# Mutating a minibinder against aspartate kinase

The target is aspartate kinase from Desulforhopalus singaporensis, possibly a single domain of it.

Target sequence: MDITEKTHIGGIKFSQELVQFSVRRTDLSDPPAEKILTRLAEKNINIPFLCSDSVTDKTTTHFCVDHSDAGQVDQIITLLPYSAKNITTIRGIGLLTLFPHRNSLGLLGRIINTLARHDLAVYTCVTSISALAFTTDFNQLDCIVEKLLDVIELPQNHAPFRQEFQLKQPPR

Starting binder: HRTRVEVSSSQADALRAIAHQAARSEGADFEFSITREDDRLTYRLRDGDTEITITLDGDRGTVSVEER

Here is the predicted structure of the unmutated complex.
Amino acid sequence: MDITEKTHIGGIKFSQELVQFSVRRTDLSDPPAEKILTRLAEKNINIPFLCSDSVTDKTTTHFCVDHSDAGQVDQIITLLPYSAKNITTIRGIGLLTLFPHRNSLGLLGRIINTLARHDLAVYTCVTSISALAFTTDFNQLDCIVEKLLDVIELPQNHAPFRQEFQLKQPPR
Amino acid sequence: HRTRVEVSSSQADALRAIAHQAARSEGADFEFSITREDDRLTYRLRDGDTEITITLDGDRGTVSVEER
């Protein structure tokens, strides 16, 4: 049985606890998700995750806010003429961001296989040149990384995953 | 080497969405296809070294990853 060499990546980051909103647009009777996003920007609400995906003939916009901001998003949605069936809210969300050295289908396959093998939640994802980020259950973040470390390797001097623990860092 | 995992249809759909997002990313060099056979929907991503296959079939799905 061959030992598969791990994929080296540049890092991993966790988010604070978020809430994910998903806005499906199936016809023209509902406003575009941009109406919500514009109002969030007017209120200076941070949006750490935003993507759109199209499956079949539907476009769905996914975005996250800090859990303390979710009430304001609910108020905004209530004041707009959205059909309730087209809005999905998932609480207790964590955003996991991986920083690969290069995007590869091999890395993606290892991530997908790990999530599937361990029945780990994933809700949506975005990829870019320098990052792969996906939303999952907030309480699963540590478990997911533990399992991913079977197939990926981090640098020896990797910073902490959670920035909230950096308020009183010891000297190097 | 190959792996194959049976999953719920909801997890297969979530993993399919990840694969679909990756296939649409700028600079992607993956072959992407969707096929339907009866009630089975199959998503494939392939490059020279790796193939990812995700099937949705009723309330169940499969995830398969092959590395050459």

All structures and binding effects here are model predictions, so experiments might show something different.

## The binder's helix and the sheet beside it

Trial 1 puts arginine in place of binder Gln11, which hydrogen-bonds to the backbone of target Leu120, and serine in place of Ala22, which rests on target Leu108. If both mutations are made, binding is likely to be far poorer. No reliable pose emerges. A hydroxyl beside leucine may be unfavorable, but neither mutation is tested alone.

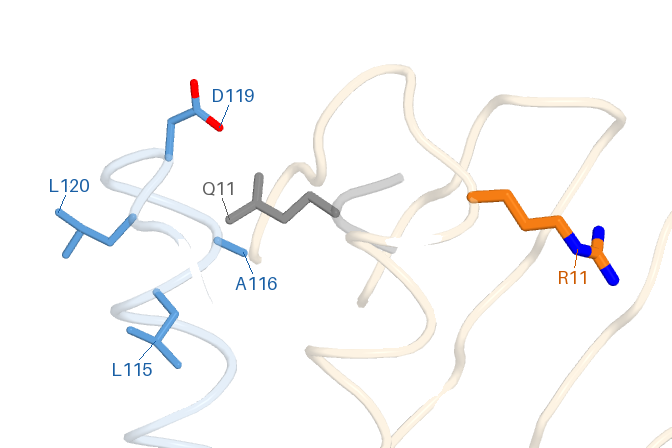
Arginine in place of Gln11, overlaid on the earlier pose near target Asp119 and Leu120, with the old side chain gray, the new one orange and target residues blue. These views use one predicted model apiece and draw its polar contacts as dashes; the text goes by what most predictions agree on, which may be fewer bonds.

Trial 2 tries glutamate in place of Gln21, valine in place of Ser25 and alanine in place of Gly61. Gln21 lies against target Cys125, Ser25 grazes target Thr127, and Gly61 has no consistent contact. This set is predicted to underperform the parent sequence, still the starting binder, by a wide margin. The pose is too uncertain to show why.

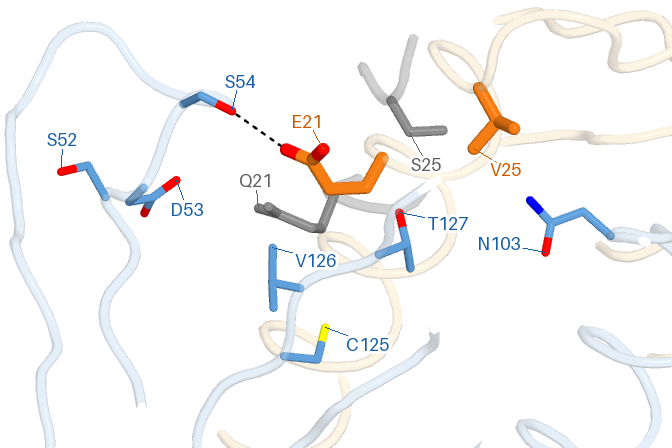
Glutamate in place of Gln21 and valine in place of Ser25, near target Cys125, Val126 and Thr127.

Trial 3 pairs glutamate in place of Gln21 with glycine in place of Ala14, a helix residue touching target Val122. Under these mutations, predicted affinity rises, and this becomes the parent sequence. Glu21 lies along target Cys125, Val126 and Thr127, hydrogen-bonding to that threonine's backbone and side chain. Gly14 only brushes target Val122, and binder Gln11 gains contact with target Asp119. A carboxylate accepts hydrogen bonds well, which plausibly explains the gain, though glycine may contribute.

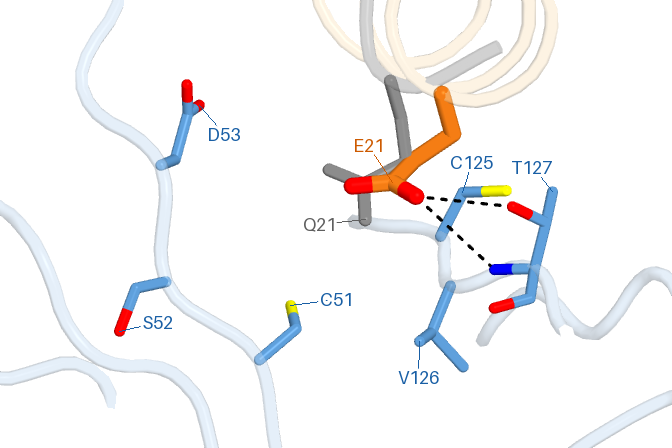
Glutamate in place of Gln21, beside target Cys125, Val126 and Thr127.

Trial 4 moves to the sheet, with phenylalanine in place of Tyr43, lysine in place of Leu45 and alanine in place of Val65. Tyr43 has no lasting contact, Leu45 meets target Leu105, and Val65 covers target Gly109 and Asn113. With these changes, binding is likely to be much poorer, and no dependable pose is found. Charge beside a leucine and a smaller side chain at 65 could both weaken nonpolar packing.

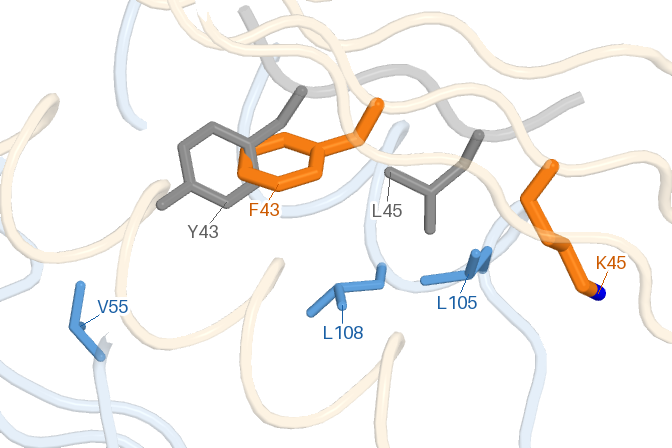
Lysine in place of Leu45 and phenylalanine in place of Tyr43, with target Val55, Leu105 and Leu108.

Trial 5 uses aspartate in place of Val5, histidine in place of Ser25 and leucine in place of Val63. Both valines touch target Ala116, Val5 also meets target Arg117, and Ser25 skims target Thr127. The variant is computed to fall far behind the parent sequence, with no clear placement. Aspartate may bury a charge against the target helix, and leucine may crowd the same spot.

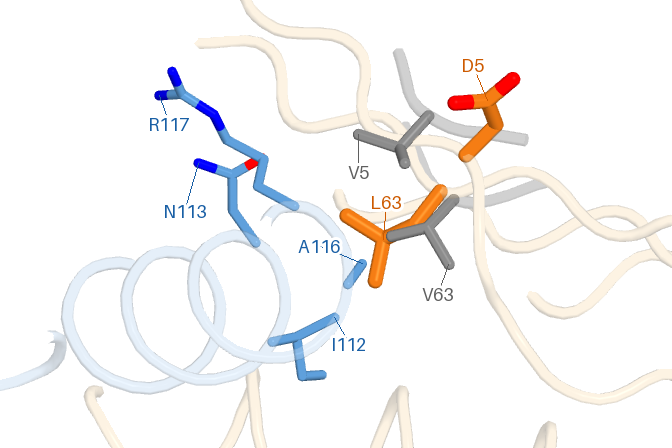
Aspartate in place of Val5 and leucine in place of Val63, overlaid on the earlier pose near target Ala116 and Arg117.

## Along the target helix

Trial 6 places leucine at Val5, which touches target Ala116 and Arg117, and phenylalanine in place of Gln11, which contacts target Asp119 and bonds to the backbone of target Leu115 and Leu120. Under this pair, modelled affinity drops. The binder shifts, with Leu5 on target Ile112, Leu115 and Ala116, and Phe11 on target Ile112 and the strand from Val122 to Cys125. Binder Ser8 and Ser10 gain hydrogen bonds, but Val7 and Leu15 lose their hold on target Ala116. The new contacts apparently fail to repay those lost.

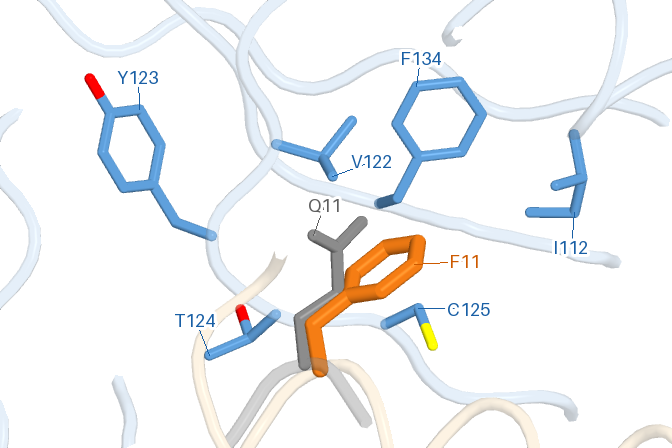
Phenylalanine in place of Gln11, with the old binder overlaid on the new pose, near target Ile112, Val122 and Tyr123.

Trial 7 has serine in place of Thr3, which packs against and hydrogen-bonds to target Asn113, and isoleucine in place of Val7, which touches target Ala116. If both are made, binding is expected to be poorer. Ser3 keeps the bond without the packing, and Ile7 keeps valine's partner. Either the lost methyl at 3 or the added bulk at 7 could be responsible.

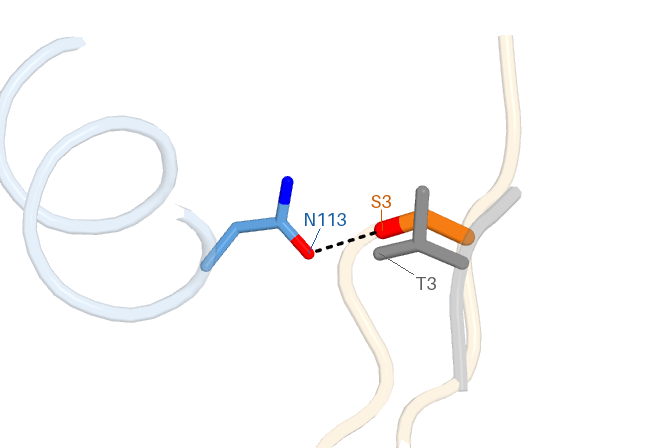
Serine in place of Thr3, beside target Asn113.

Trial 8 introduces isoleucine in place of both Arg16 and Ala19, and glycine in place of Ser25. The old contacts are all faint: Arg16 with target Val55, Ala19 with target Leu108 and Ile112, and Ser25 with target Thr127. The set roughly matches the parent sequence in predicted binding and is not kept. Ile19 settles against target Ile112, while Ile16 finds no regular partner. Binder Gln11 loses its bond to target Leu120 and Ala22 leaves target Leu108, so gains and losses may cancel.

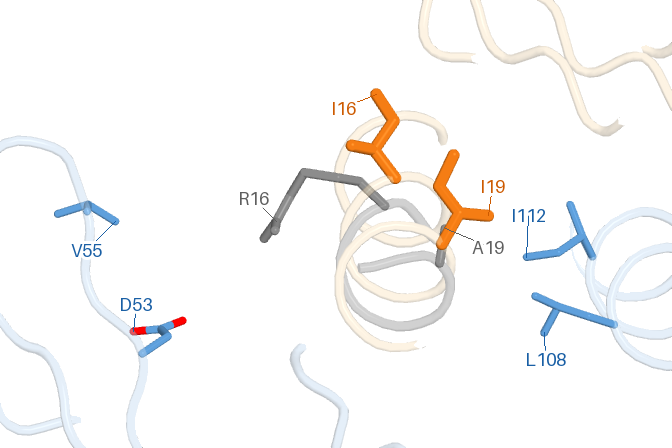
Isoleucine in place of Ala19 and Arg16, with target Val55, Leu108 and Ile112.

Trial 9 puts histidine in place of both Thr3, the partner of target Asn113, and Glu67, which forms a salt bridge with target Arg110. Under these mutations, computed affinity falls sharply. His3 hardly reaches the asparagine and His67 has no stable contact. The pose shifts, bringing binder Phe30 to target Ser104 and taking Ile18 off target Ile112. The two original polar links probably help align the sheet.

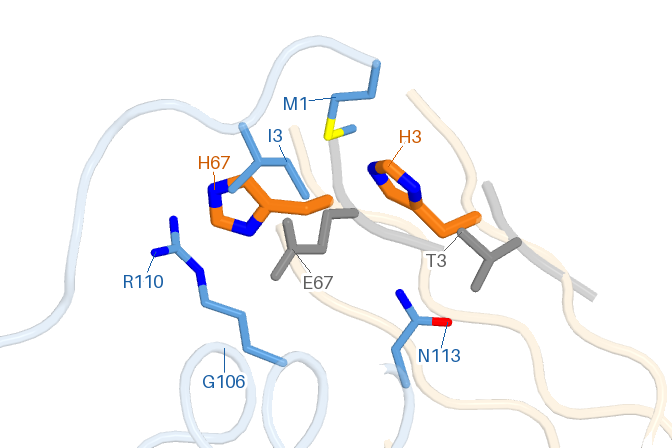
Histidine in place of Thr3 and Glu67, near target Arg110 and Asn113.

Trial 10 combines glutamate in place of Val5, valine in place of Thr50 and alanine in place of Val63. The original valines share target Ala116, and Thr50 lies on target Leu105 and Gly106. With all three changed, binding is likely to be far poorer, and the pose is unresolved. As in trial 5, an acid at position 5 is suspect, though position 63 changes both times too.

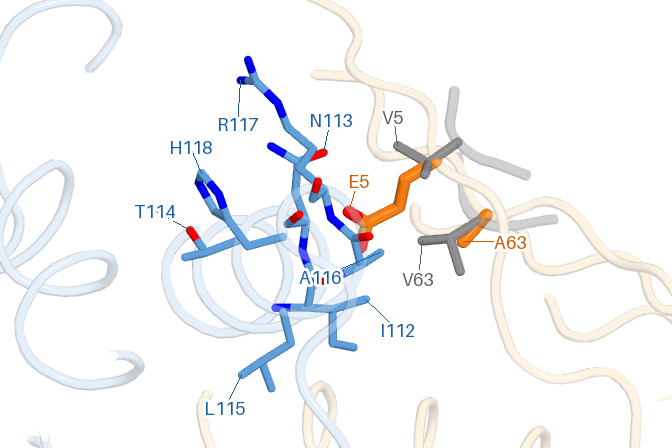
Glutamate in place of Val5 and alanine in place of Val63, overlaid on the earlier pose near target Asn113, Ala116 and Arg117.

## The binder's helix and the target's loops

Trial 11 tests threonine in place of Ala17, which grazes target Cys125, and aspartate in place of Phe30, which leans on target Leu105. The pair is predicted to underperform the parent sequence badly. There is no trustworthy pose, but trading an aromatic ring for a charge beside leucine is a likely cost.

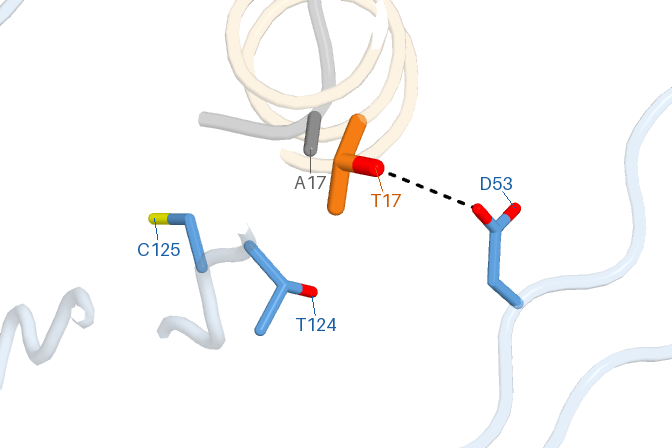
Threonine in place of Ala17, near target Asp53, Thr124 and Cys125.

Trial 12 has tryptophan in place of Gly14 and histidine in place of Arg16, which lightly touch target Val122 and Val55, respectively. Under this pair, predicted affinity drops steeply, and no convincing complex forms. The large indole may not fit where the binder's helix approaches the target.

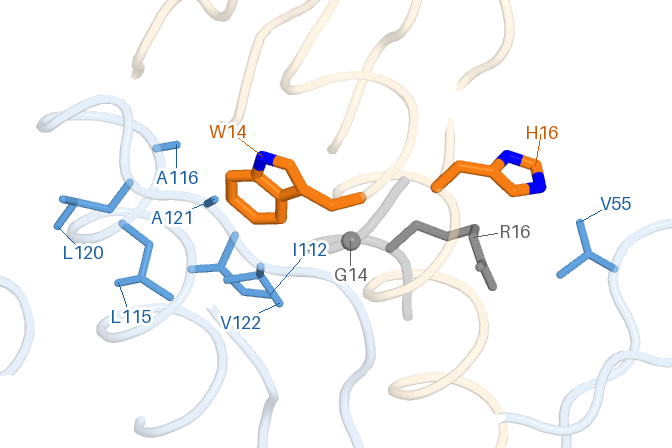
Tryptophan in place of Gly14 and histidine in place of Arg16, with target Val55, Leu120 and Val122.

Trial 13 brings arginine in place of Gln11, which bonds to the backbone of target Leu115 and Leu120, and alanine in place of Arg16, which brushes target Val55. If these are made, binding is likely to be better, and both join the parent sequence. Arg11 forms a salt bridge and a backbone hydrogen bond with target Asp119, and stretches along that loop through Ala121. Ala16 has no persistent contact. Charge pairing is the likeliest benefit, although it is not isolated. The same arginine appears in trial 1, so that loss probably reflects Ser22 or the different background.

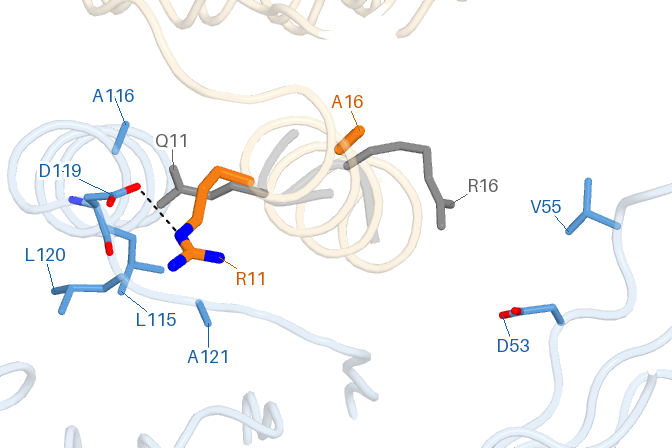
Arginine in place of Gln11 and alanine in place of Arg16, with target Val55, Asp119, Leu120 and Ala121.

## The nonpolar center and its rim

Trial 14 puts methionine in place of both Arg46, which skims target Leu105, and Ile52, which covers target Leu105, Leu108, Gly109 and Ile112. The variant is modelled as far weaker than the parent sequence. Met46 stays peripheral, and Met52 keeps every partner except the glycine. Binder Ser9 and Ser10 gain bonds to target Asp119, but Thr3 leaves target Asn113 and Val5 leaves target Ala116. Branched isoleucine may seat the sheet better than flexible methionine.

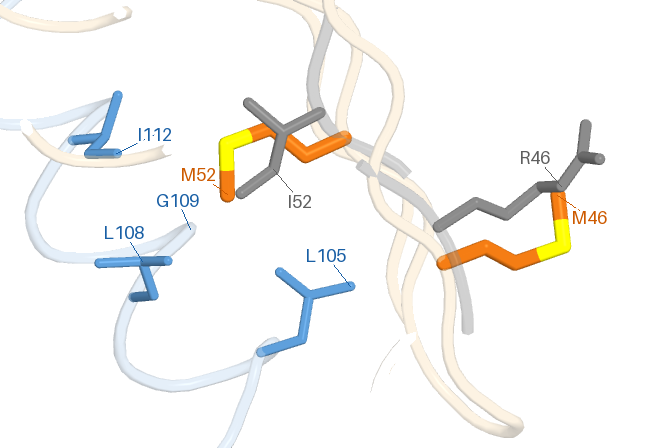
Methionine in place of Ile52 and Arg46, near target Leu105, Leu108, Gly109 and Ile112.

Trial 15 tries phenylalanine in place of Leu15, valine in place of Ala17 and arginine in place of Glu67. Leu15 nestles among target Ile112, Leu115 and Ala116, Ala17 grazes target Cys125, and Glu67 pairs with target Arg110. Under this set, expected affinity plunges, leaving no reliable pose. Crowding at 15 and charge repulsion at 67 are both plausible.

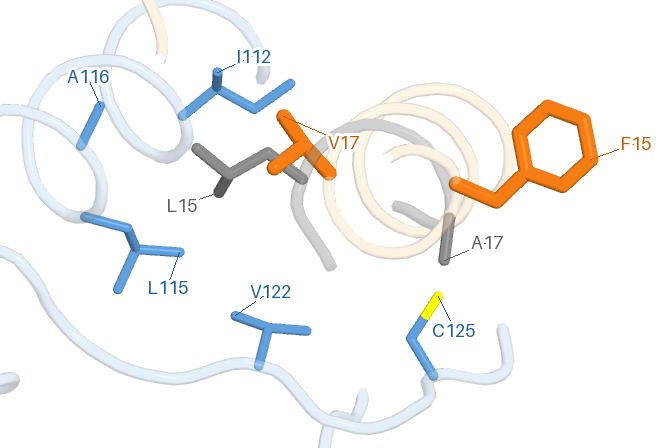
Phenylalanine in place of Leu15 and valine in place of Ala17, overlaid on the earlier pose near target Ile112, Leu115 and Cys125.

Trial 16 uses valine in place of Arg11, which holds the target's Asp119 loop, and leucine in place of Phe30, which touches target Leu105. If both are made, binding is likely to be much poorer. Val11 meets target Val122 and Tyr123 instead, Leu30 loses steady contact, and binder Glu21 gives up a hydrogen bond to target Thr127. Both replacements seem too short for the old contacts, and valine cannot form a salt bridge.

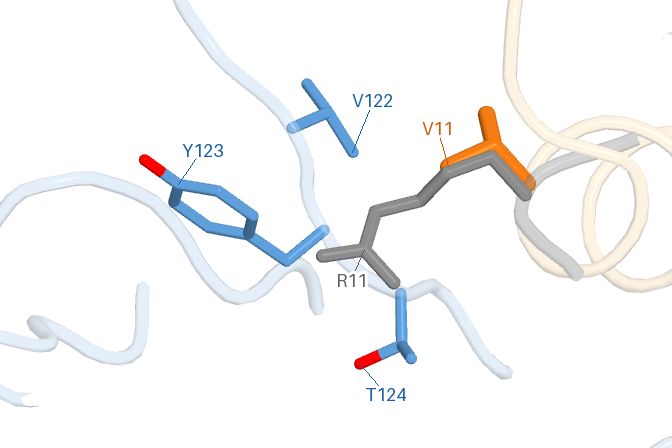
Valine in place of Arg11, with the old binder overlaid on the new pose, near target Val122, Tyr123 and Thr124.

Trial 17 combines glutamate in place of Ala17, valine in place of Leu45 and arginine in place of Thr50. Ala17 just reaches target Cys125, while the other two share target Leu105. The set is predicted to trail the parent sequence by a long way, without a settled pose. Packing around that leucine may suffer, and Glu17 may repel target Asp53.

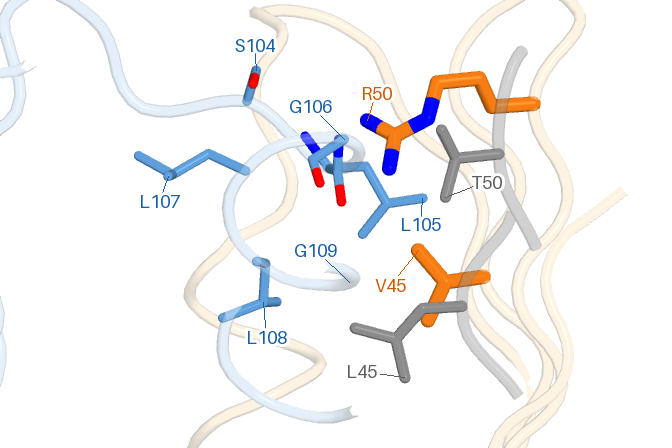
Arginine in place of Thr50 and valine in place of Leu45, overlaid on the earlier pose near target Leu105 and Gly106.

Trial 18 has serine in place of Thr3, arginine in place of Ala17 and methionine in place of Ile18. Thr3 bonds to target Asn113, Ala17 grazes target Cys125, and Ile18 contacts target Ile112, Val122, Cys125, Leu132 and Phe134. Under these mutations, predicted affinity rises, and all three are carried forward. Ser3 keeps its hydrogen bond, and Arg17 forms a salt bridge with target Asp53. Met18 exchanges target Ile112 and Leu132 for Leu108, Ile111 and Leu115, suggesting that a flexible chain suits this hollow between helix and strands. Since Ser3 adds no contact, the other two are likelier sources of the gain.

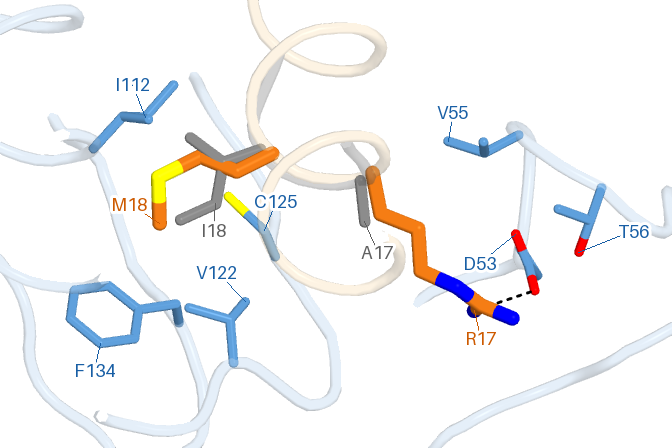
Methionine in place of Ile18 and arginine in place of Ala17, near target Asp53, Val122, Cys125 and Phe134.

Trial 19 puts phenylalanine in place of Val7, tyrosine in place of Arg24 and valine in place of Asp47. Val7 touches target Ala116, Arg24 hydrogen-bonds to target Ser54, and Asp47 rests on target Leu105. With these mutations, binding is likely to be far poorer. The pose is uncertain, so crowding at 7 and a lost bond at 24 are only possible explanations.

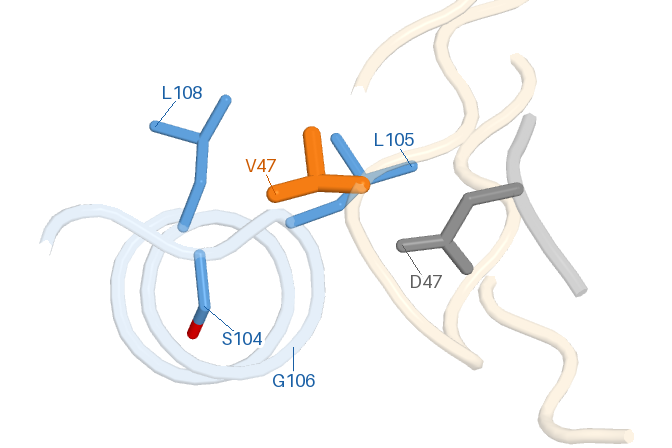
Valine in place of Asp47, overlaid on the earlier pose near target Ser104, Leu105 and Gly106.

## The whole interface

The best design comes from trial 18 and is predicted to bind far better than the start, with a confidently modelled interface. It carries Ser3, Arg11, Gly14, Ala16, Arg17, Met18 and Glu21.

Final binder: HRSRVEVSSSRADGLARMAHEAARSEGADFEFSITREDDRLTYRLRDGDTEITITLDGDRGTVSVEER

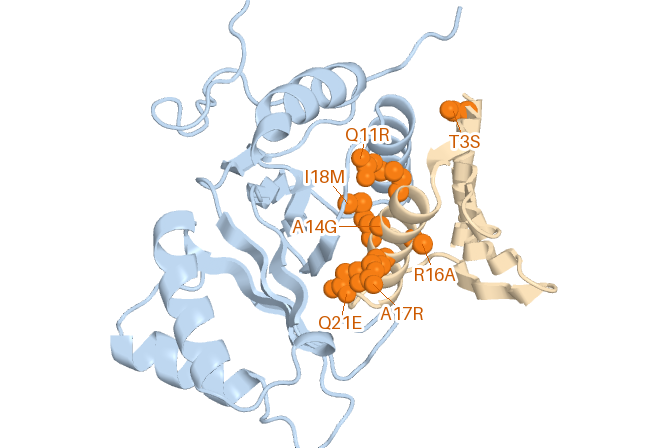
The final complex, with the target pale blue, the binder pale orange and side chains that differ from the start as orange spheres.

The predictions favor a closely fitted nonpolar center. Binder Leu15, Met18 and Ile52 cover the target helix around Leu108, Ile112 and Leu115. Compact valines at binder positions 5, 7 and 63 surround target Ala116, while binder Phe30 and Leu45 shield target Leu105.

Around that center, they favor matched polar partners: arginines at 11 and 17 for target Asp119 and Asp53, glutamates at 21 and 67 for target Thr127 and Arg110, and a small hydroxyl side chain at 3 for target Asn113. Every predicted improvement includes a new polar link on this rim.

They disfavor charge at binder positions 5, 30, 45 and 50, aromatic bulk at 7, 11, 14 and 15, methionine at 52, and loss of the acid at 67. Because every trial changes several residues, each of these preferences is an inference from combinations.